# Shaping a minibinder against the IS66 accessory protein TnpB

The target was TnpB, an accessory protein of the IS66 family of insertion sequence elements, from Sphaerochaeta. The sequence used may represent a single domain.

Target sequence: MLFDTKGYRLFLRPGSVDFRKGSDALAHLVEQEMELSPFDKCMFLFCSRERSKIKILLWEDNGFWLLQKSLQKGKFPWPRSLEKARAISNDQLTMLLSGIDCWNILPVLKYESIG

The site ran along a target helix carrying D24, A27, H28, E31 and Q32, then into a loop containing E35, L36, S37, P38, F39 and D40. It also took in W59 on a strand and D61, N62 and K84 in other loops. It therefore offered both acidic side chains and an aromatic patch. The binder was a helical minibinder of 81 residues.

Starting binder sequence: SKAARKKAGGLAILAVSIANYYGLPKELQEFVDEYNEAWKKKSKKLFKKLAKKQEKFINRIFKKYGIKDEKEFDRLKAADQ

This is the structural model for those sequences.
Amino acid sequence: MLFDTKGYRLFLRPGSVDFRKGSDALAHLVEQEMELSPFDKCMFLFCSRERSKIKILLWEDNGFWLLQKSLQKGKFPWPRSLEKARAISNDQLTMLLSGIDCWNILPVLKYESIG
Amino acid sequence: SKAARKKAGGLAILAVSIANYYGLPKELQEFVDEYNEAWKKKSKKLFKKLAKKQEKFINRIFKKYGIKDEKEFDRLKAADQ
């Protein structure tokens, strides 16, 4: 784990975001779209369109940390679901950062129309 | 309501950024604490009250330093890096 997550709630934003966004723009996205407070003790995760990069936004005392990880090869197994924010566990974060698909572990149920 | 929260949220991000840039730790902490309280209570009244306070602070600082708008402040902050 690159950064100590002790005491932080962890959220990701499904889908991709424009990685030209800086910390203030991502904080705005957290408030406006994820409907969470960017100033709480939370880590907010975002993924690039190519799923080769993630950003982690967190507030600490008097400022935002903005952390970025870029894969040399492969893609992050990032969800594309419709929810505005997804709470994740530390274990899910660890799997995600290692490139392990933690979203598709459930038994497969087939539907003929919508799943 | 979502409208009151979203307005206060956008203003809080800007107000905190301004307070940080000009070294105003009391105002920074006050805006963060008040925003988190309004969030916790989900109070339309608190969000509206906070938004007015944030606007007054932003307008006062922008006038003091001759800053036209948020975009100009963003450019000023980026140039300082």

All structures and binding effects described here were computed with a model, and none was measured.

At the start, the binder's helix 1 presented K2, R5 and K6 to the target's E31, Q32 and E35. Binder I13 lay against the target helix and F39, while binder S17 and K77 met target D24. Binder V16, L28 and V32 covered the aromatic patch of F39 and W59, and binder Y35, N36 and W39 faced the loop. Each variant was made from the running best and compared with it. All substitutions refer to the binder.

## The acidic edge and the binder's outer positions

The first variant, W39R in helix 2, was a probable large improvement on the target. The tryptophan had rested against target E35, L36 and S37. Arginine still lay against L36 and S37, but added a salt bridge to E31 and a hydrogen bond to the backbone of E35. Nearby, binder R5 gained a hydrogen bond to the E31 backbone, and binder Y35 shifted its packing from S37 to E31.

Arginine has a hydrocarbon stem that can pack and a positive tip that can donate hydrogen bonds. That combination probably suited this acidic edge better than a neutral ring did. W39R was carried forward.

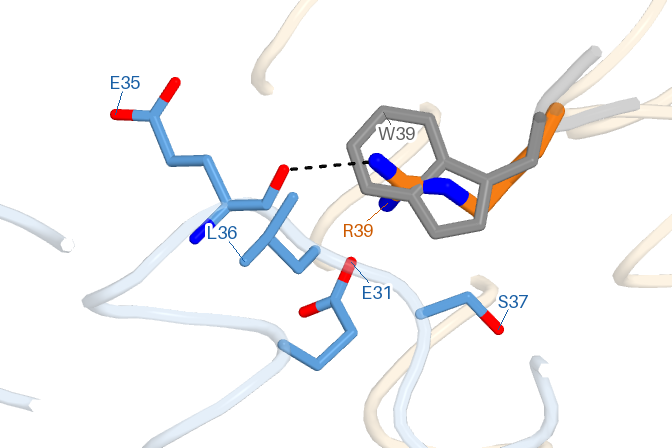
W39R is shown with target E31, E35, L36 and S37, with the old side chain in gray, the new one in orange and target residues in blue. The close-ups each come from a single predicted structure, whose polar contacts are dashed; some don't hold up in repeat predictions, and the text doesn't count them.

With Y22F in place, the binder was predicted to match the running best. Neither aromatic residue made a lasting contact with the target from this position in helix 1, so removing the hydroxyl apparently mattered little. The tyrosine stayed.

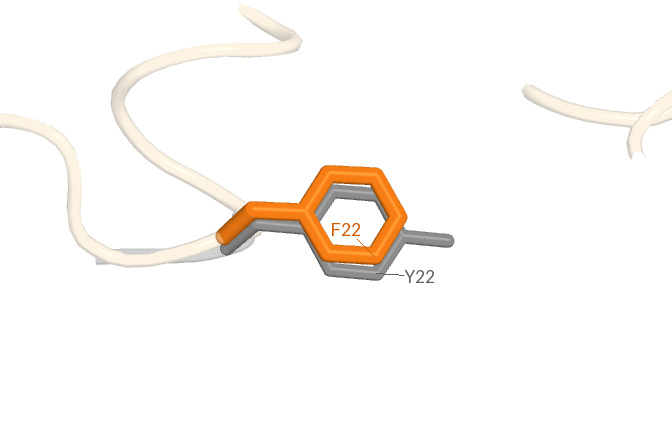
Y22F is shown with no target residue close enough to be drawn.

Judged against the running best, K2D, R5H, L28S and Y35H together conferred greatly diminished binding in the model. In helix 1, aspartate at position 2 lost the salt bridge to target E35, and histidine at position 5 only brushed E31, which arginine had held by both side chain and backbone. In helix 2, serine at position 28 gave up leucine's packing against target W59 and N62. Histidine at position 35 kept the hydrogen bond to E31 and the contact with F39, but no longer packed against E31.

New hydrogen bonds, from binder N20 to the target N62 backbone and from binder N36 to target D40, evidently did not compensate. The blame could not be divided among the substitutions, and none was kept.

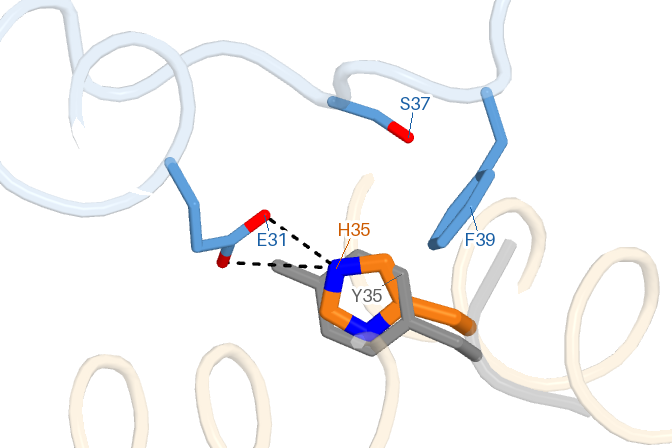
Y35H is shown with target E31, S37 and F39.

The A79K variant was expected to show binding on par with the running best. Position 79 in helix 4 had no persistent target contact as either alanine or lysine. Adding a positive charge at a spot with no acidic partner seemed to achieve little, and the alanine remained.

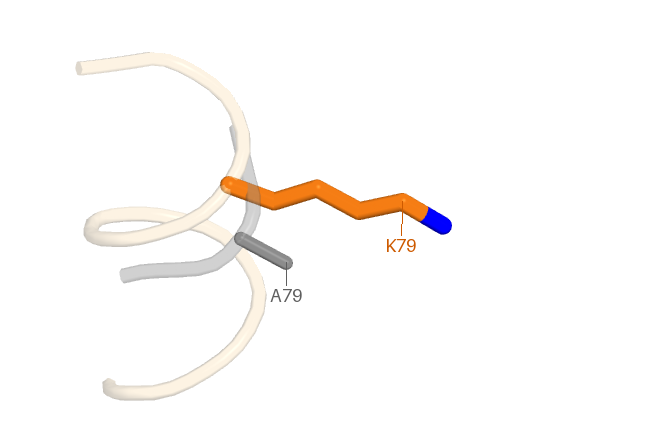
A79K is shown with no target residue near enough to appear.

K2E, when compared with the running best, produced about equivalent predicted binding. Lysine had formed a salt bridge with target E35 while sitting near the like charge of target K84. Glutamate lost that bridge and put its own negative charge near E35, while binder Y35 regained its packing on target S37.

Tolerance of a full charge reversal suggested that this bridge contributed little overall, perhaps because it was exposed at the helix tip and partly offset by K84. K2 was retained.

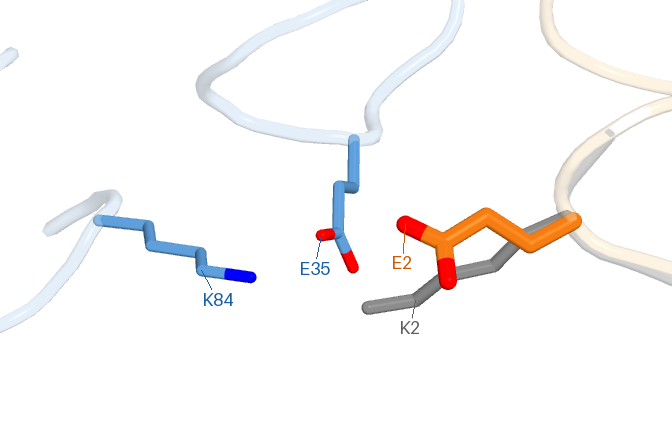
K2E is shown with target E35 and K84.

## The aromatic patch and the target helix

The model's output for N36K with N59K was improved binding to the target. In helix 2, asparagine 36 had hydrogen-bonded to target S37, whereas lysine laid its long side chain against F39. Binder Y35 also picked up packing on S37. Binder position 59, in helix 3, had no regular contact before or after.

Better coverage of F39 was a plausible explanation, as was extra positive charge facing an acidic site, although no new salt bridge appeared. Neither substitution was tested alone, so the credit belonged to the pair, and both entered the running best.

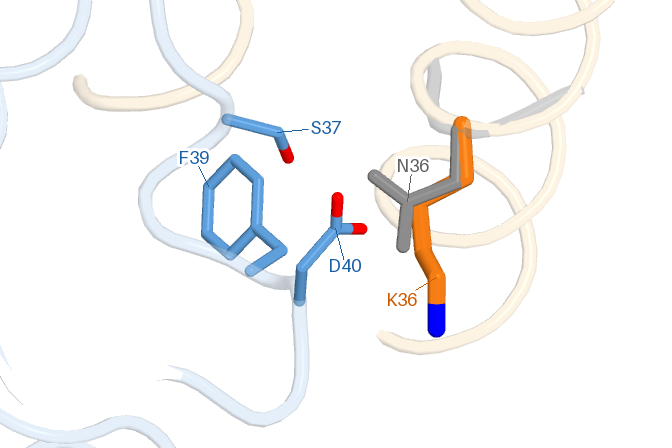
N36K is shown with target S37, F39 and D40.

L28Y was a probable impairment on the target. Leucine in helix 2 had packed against target W59 and N62. Tyrosine kept N62 and hydrogen-bonded to its backbone, but lost W59, and binder Y35 stopped packing against target E31.

The new hydrogen bond was apparently a poor trade for nonpolar contact with the tryptophan. A branched leucine may fit against that ring more easily than a long, flat tyrosine. L28 stayed.

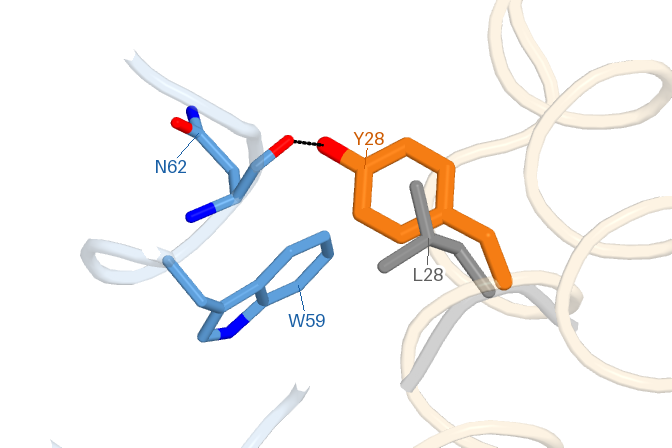
L28Y is shown with target W59 and N62.

With S17N in place, the binder was predicted to underperform the running best. Both serine and asparagine hydrogen-bonded to target D24 from helix 1, so the local contact did not explain the decline. One turn away, however, binder I13 lost a contact it had been making with target P38. The larger amide may have nudged the helix out of its preferred seat. Serine was kept.

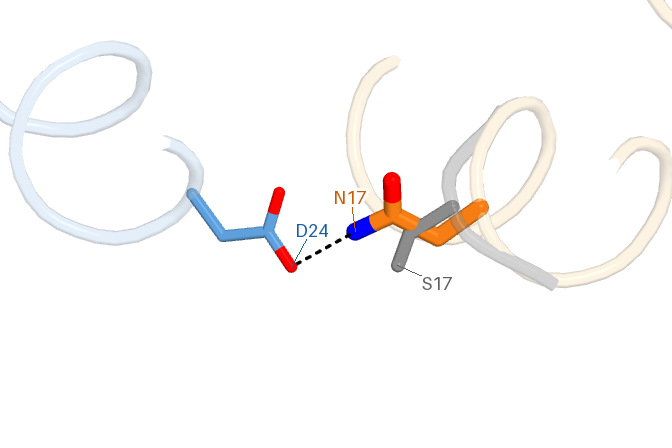
S17N is shown with target D24.

Against the running best, the combination of K2S, G10R, N20S and L28A conferred diminished binding in the model. Serine at position 2 lost the bridge to target E35. Glycine 10 in helix 1 had only grazed target H28, E31 and Q32, and arginine there packed against H28 without forming a salt bridge. Serine at position 20 lost a faint contact with target N62, and alanine at position 28 reached neither W59 nor N62.

Since K2E had been tolerated and L28Y had not, the missing leucine was a reasonable suspect, though this variant did not isolate it. The whole set was dropped.

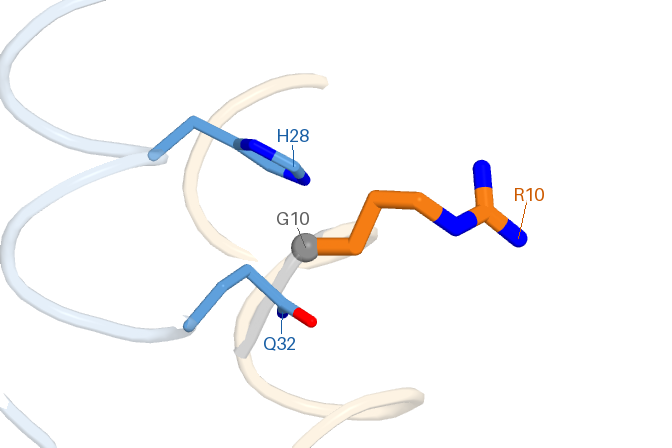
G10R is shown with target H28 and Q32.

## The binder's framework and the face of helix 1

The variant carrying A4P, I18L, K44N and Q54L was expected to show stronger binding than the running best. Positions 4 and 18 lay in helix 1, and positions 44 and 54 in helix 3. None held a steady contact with the target before or after. At the interface, packing against target E35 simply passed from binder R5 to binder K2.

The contacts did not explain the gain. Proline can be accommodated in a helix's first turn, and leucine generally favors helices, so an effect on the binder's own fold was possible. All four were carried forward as a group.

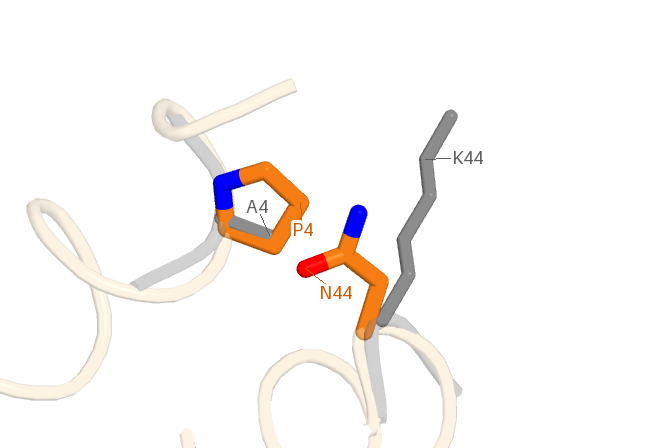
A4P and K44N are shown with no target residue close enough to be drawn.

S17K with N20H, when compared with the running best, produced looser predicted binding. Lysine at position 17 lay against target D24, but lost serine's hydrogen bond and formed no salt bridge. Histidine at position 20 only skimmed target N62, as asparagine had. Binder I13 lost its packing on D24, while binder R5 recovered contact with E35.

As with S17N, a larger residue at position 17 coincided with a lost I13 contact. That suggested limited room, although N20H may have contributed. Neither substitution was kept.

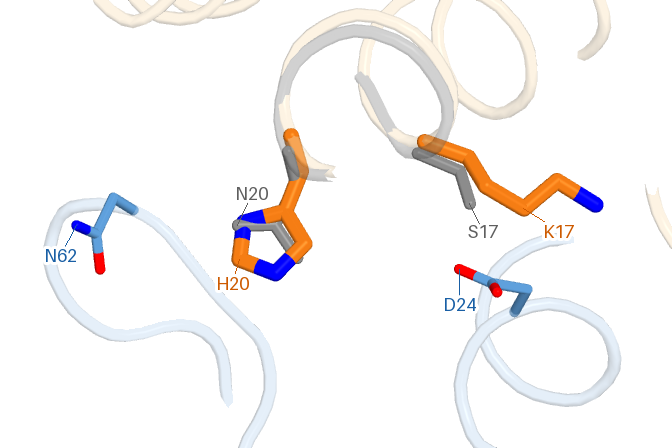
S17K and N20H are shown with target D24 and N62.

The model's output for G10S was essentially unaltered binding to the target. Where glycine had made only glancing contacts, serine hydrogen-bonded to target H28 and Q32. Polar groups must give up water to pair with each other, which may explain why these bonds brought no clear benefit. Glycine remained.

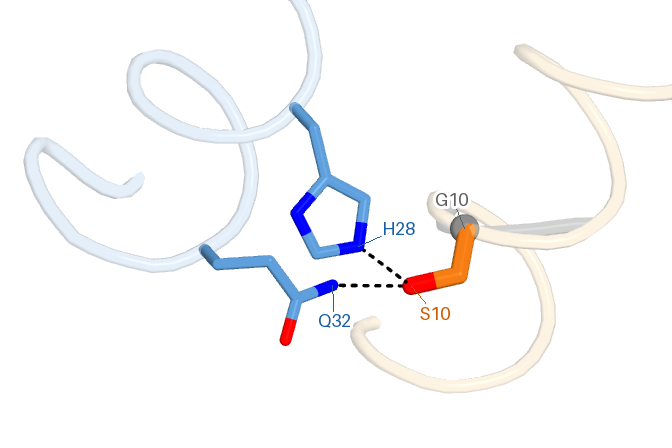
G10S is shown with target H28 and Q32.

## Around target E31 and F39

R5A with R39F was a probable severe impairment on the target. The two arginines had each formed a salt bridge with target E31, with binder R5 also bonding to the E31 backbone and binder R39 to the E35 backbone. Neither alanine nor phenylalanine could supply that chemistry. The model found no reliable bound arrangement, so new contacts could not be assigned, and the pair was discarded.

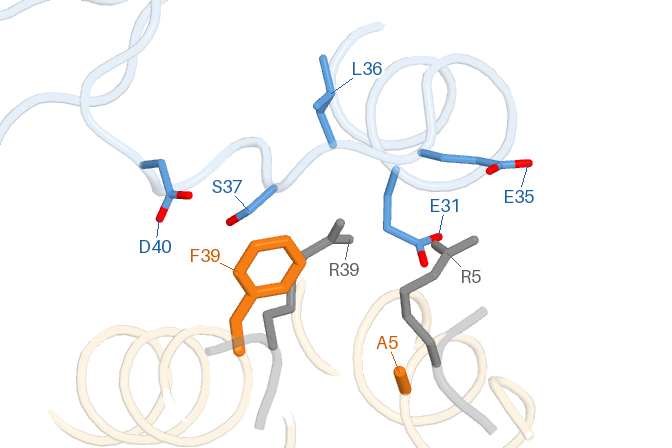
R39F and R5A are shown with target E31, E35, L36, S37 and D40.

With R5S alone, the binder was predicted to underperform the running best by a wide margin. The short serine scarcely reached target E31, losing both the salt bridge and the backbone hydrogen bond. Binder K2 also lost its contacts with E35, and a new hydrogen bond from binder K6 to the target Q32 backbone did not make up the difference.

This variant isolated position 5 and suggested that arginine's reach and charge anchored the start of helix 1. R5 stayed.

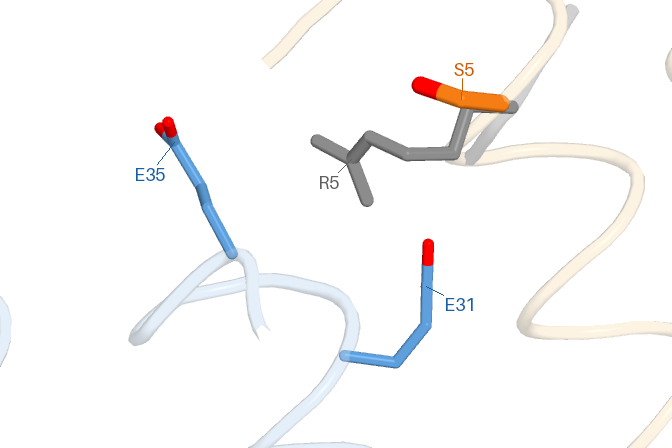
R5S is shown with target E31 and E35.

Judged against the running best, A12D conferred greatly diminished binding in the model. Alanine 12 in helix 1 had made only light contact with target F39, yet with aspartate there the model could not place the binder with confidence. A carboxylate beside the aromatic patch would probably be costly to bury, and might also disturb the binder's own packing. The alanine was retained.

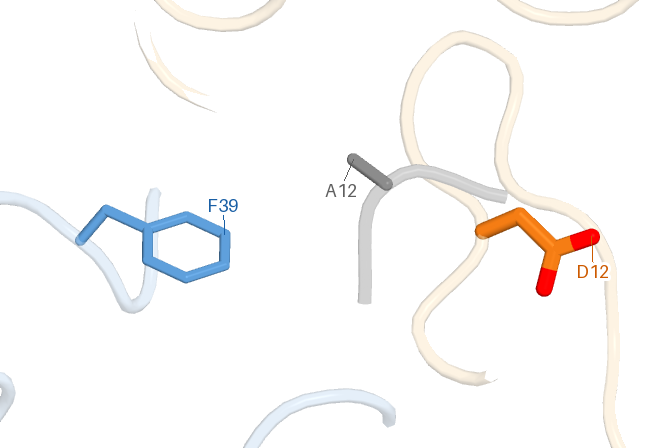
A12D is shown with target F39.

The R39L variant was expected to show much weaker binding than the running best. Leucine still touched target S37, but lost the E31 salt bridge, the E35 backbone hydrogen bond and the packing on L36. Binder Y35 also lost its packing on E31 and S37, and a new salt bridge from binder K6 to target E35 did not rescue the variant.

Together with W39R, this suggested that nonpolar bulk at position 39 could not replace arginine's long, charged side chain. R39 was kept.

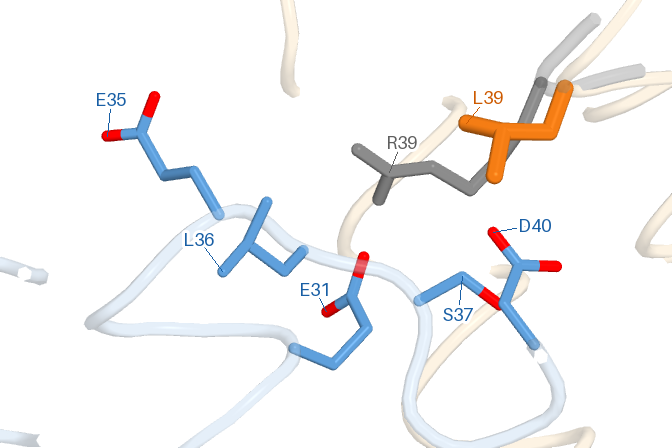
R39L is shown with target E31, E35, L36, S37 and D40.

## The interface as a whole

The overall best design carried A4P, I18L, N36K, W39R, K44N, Q54L and N59K. Its predicted binding was far better than that of the starting design, and its interface was modelled with confidence.

Final binder sequence: SKAPRKKAGGLAILAVSLANYYGLPKELQEFVDEYKEARKKKSNKLFKKLAKKLEKFIKRIFKKYGIKDEKEFDRLKAADQ

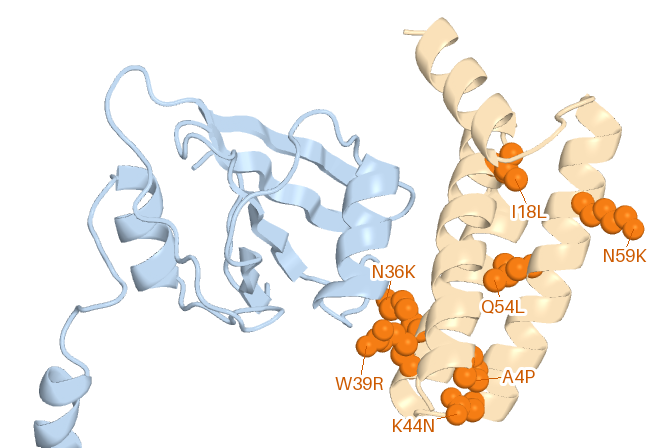
The final complex is shown with the target in pale blue, the binder in pale orange and the side chains that differ from the start as orange spheres.

Above all, the predictions favored arginines at binder positions 5 and 39, each pairing with target E31 and hydrogen-bonding to the nearby backbone. Short or nonpolar replacements fared badly, whereas the charge at binder position 2 mattered little.

Over target F39 and W59, the favored design used nonpolar packing from binder I13, V16, L28, V32, Y35 and the stem of K36. Of these, only L28 was changed on its own, and leucine was preferred to tyrosine. At target D24, the predictions favored a small hydrogen-bonding serine at binder position 17, alongside an untested salt bridge from binder K77.

The modelled results argued against an acidic residue at binder position 12, larger residues at position 17, and giving up contact with target W59. Extra hydrogen bonds were not enough by themselves. What the predictions favored was a binder that engaged E31 with long, positive side chains while keeping the aromatic patch closely covered.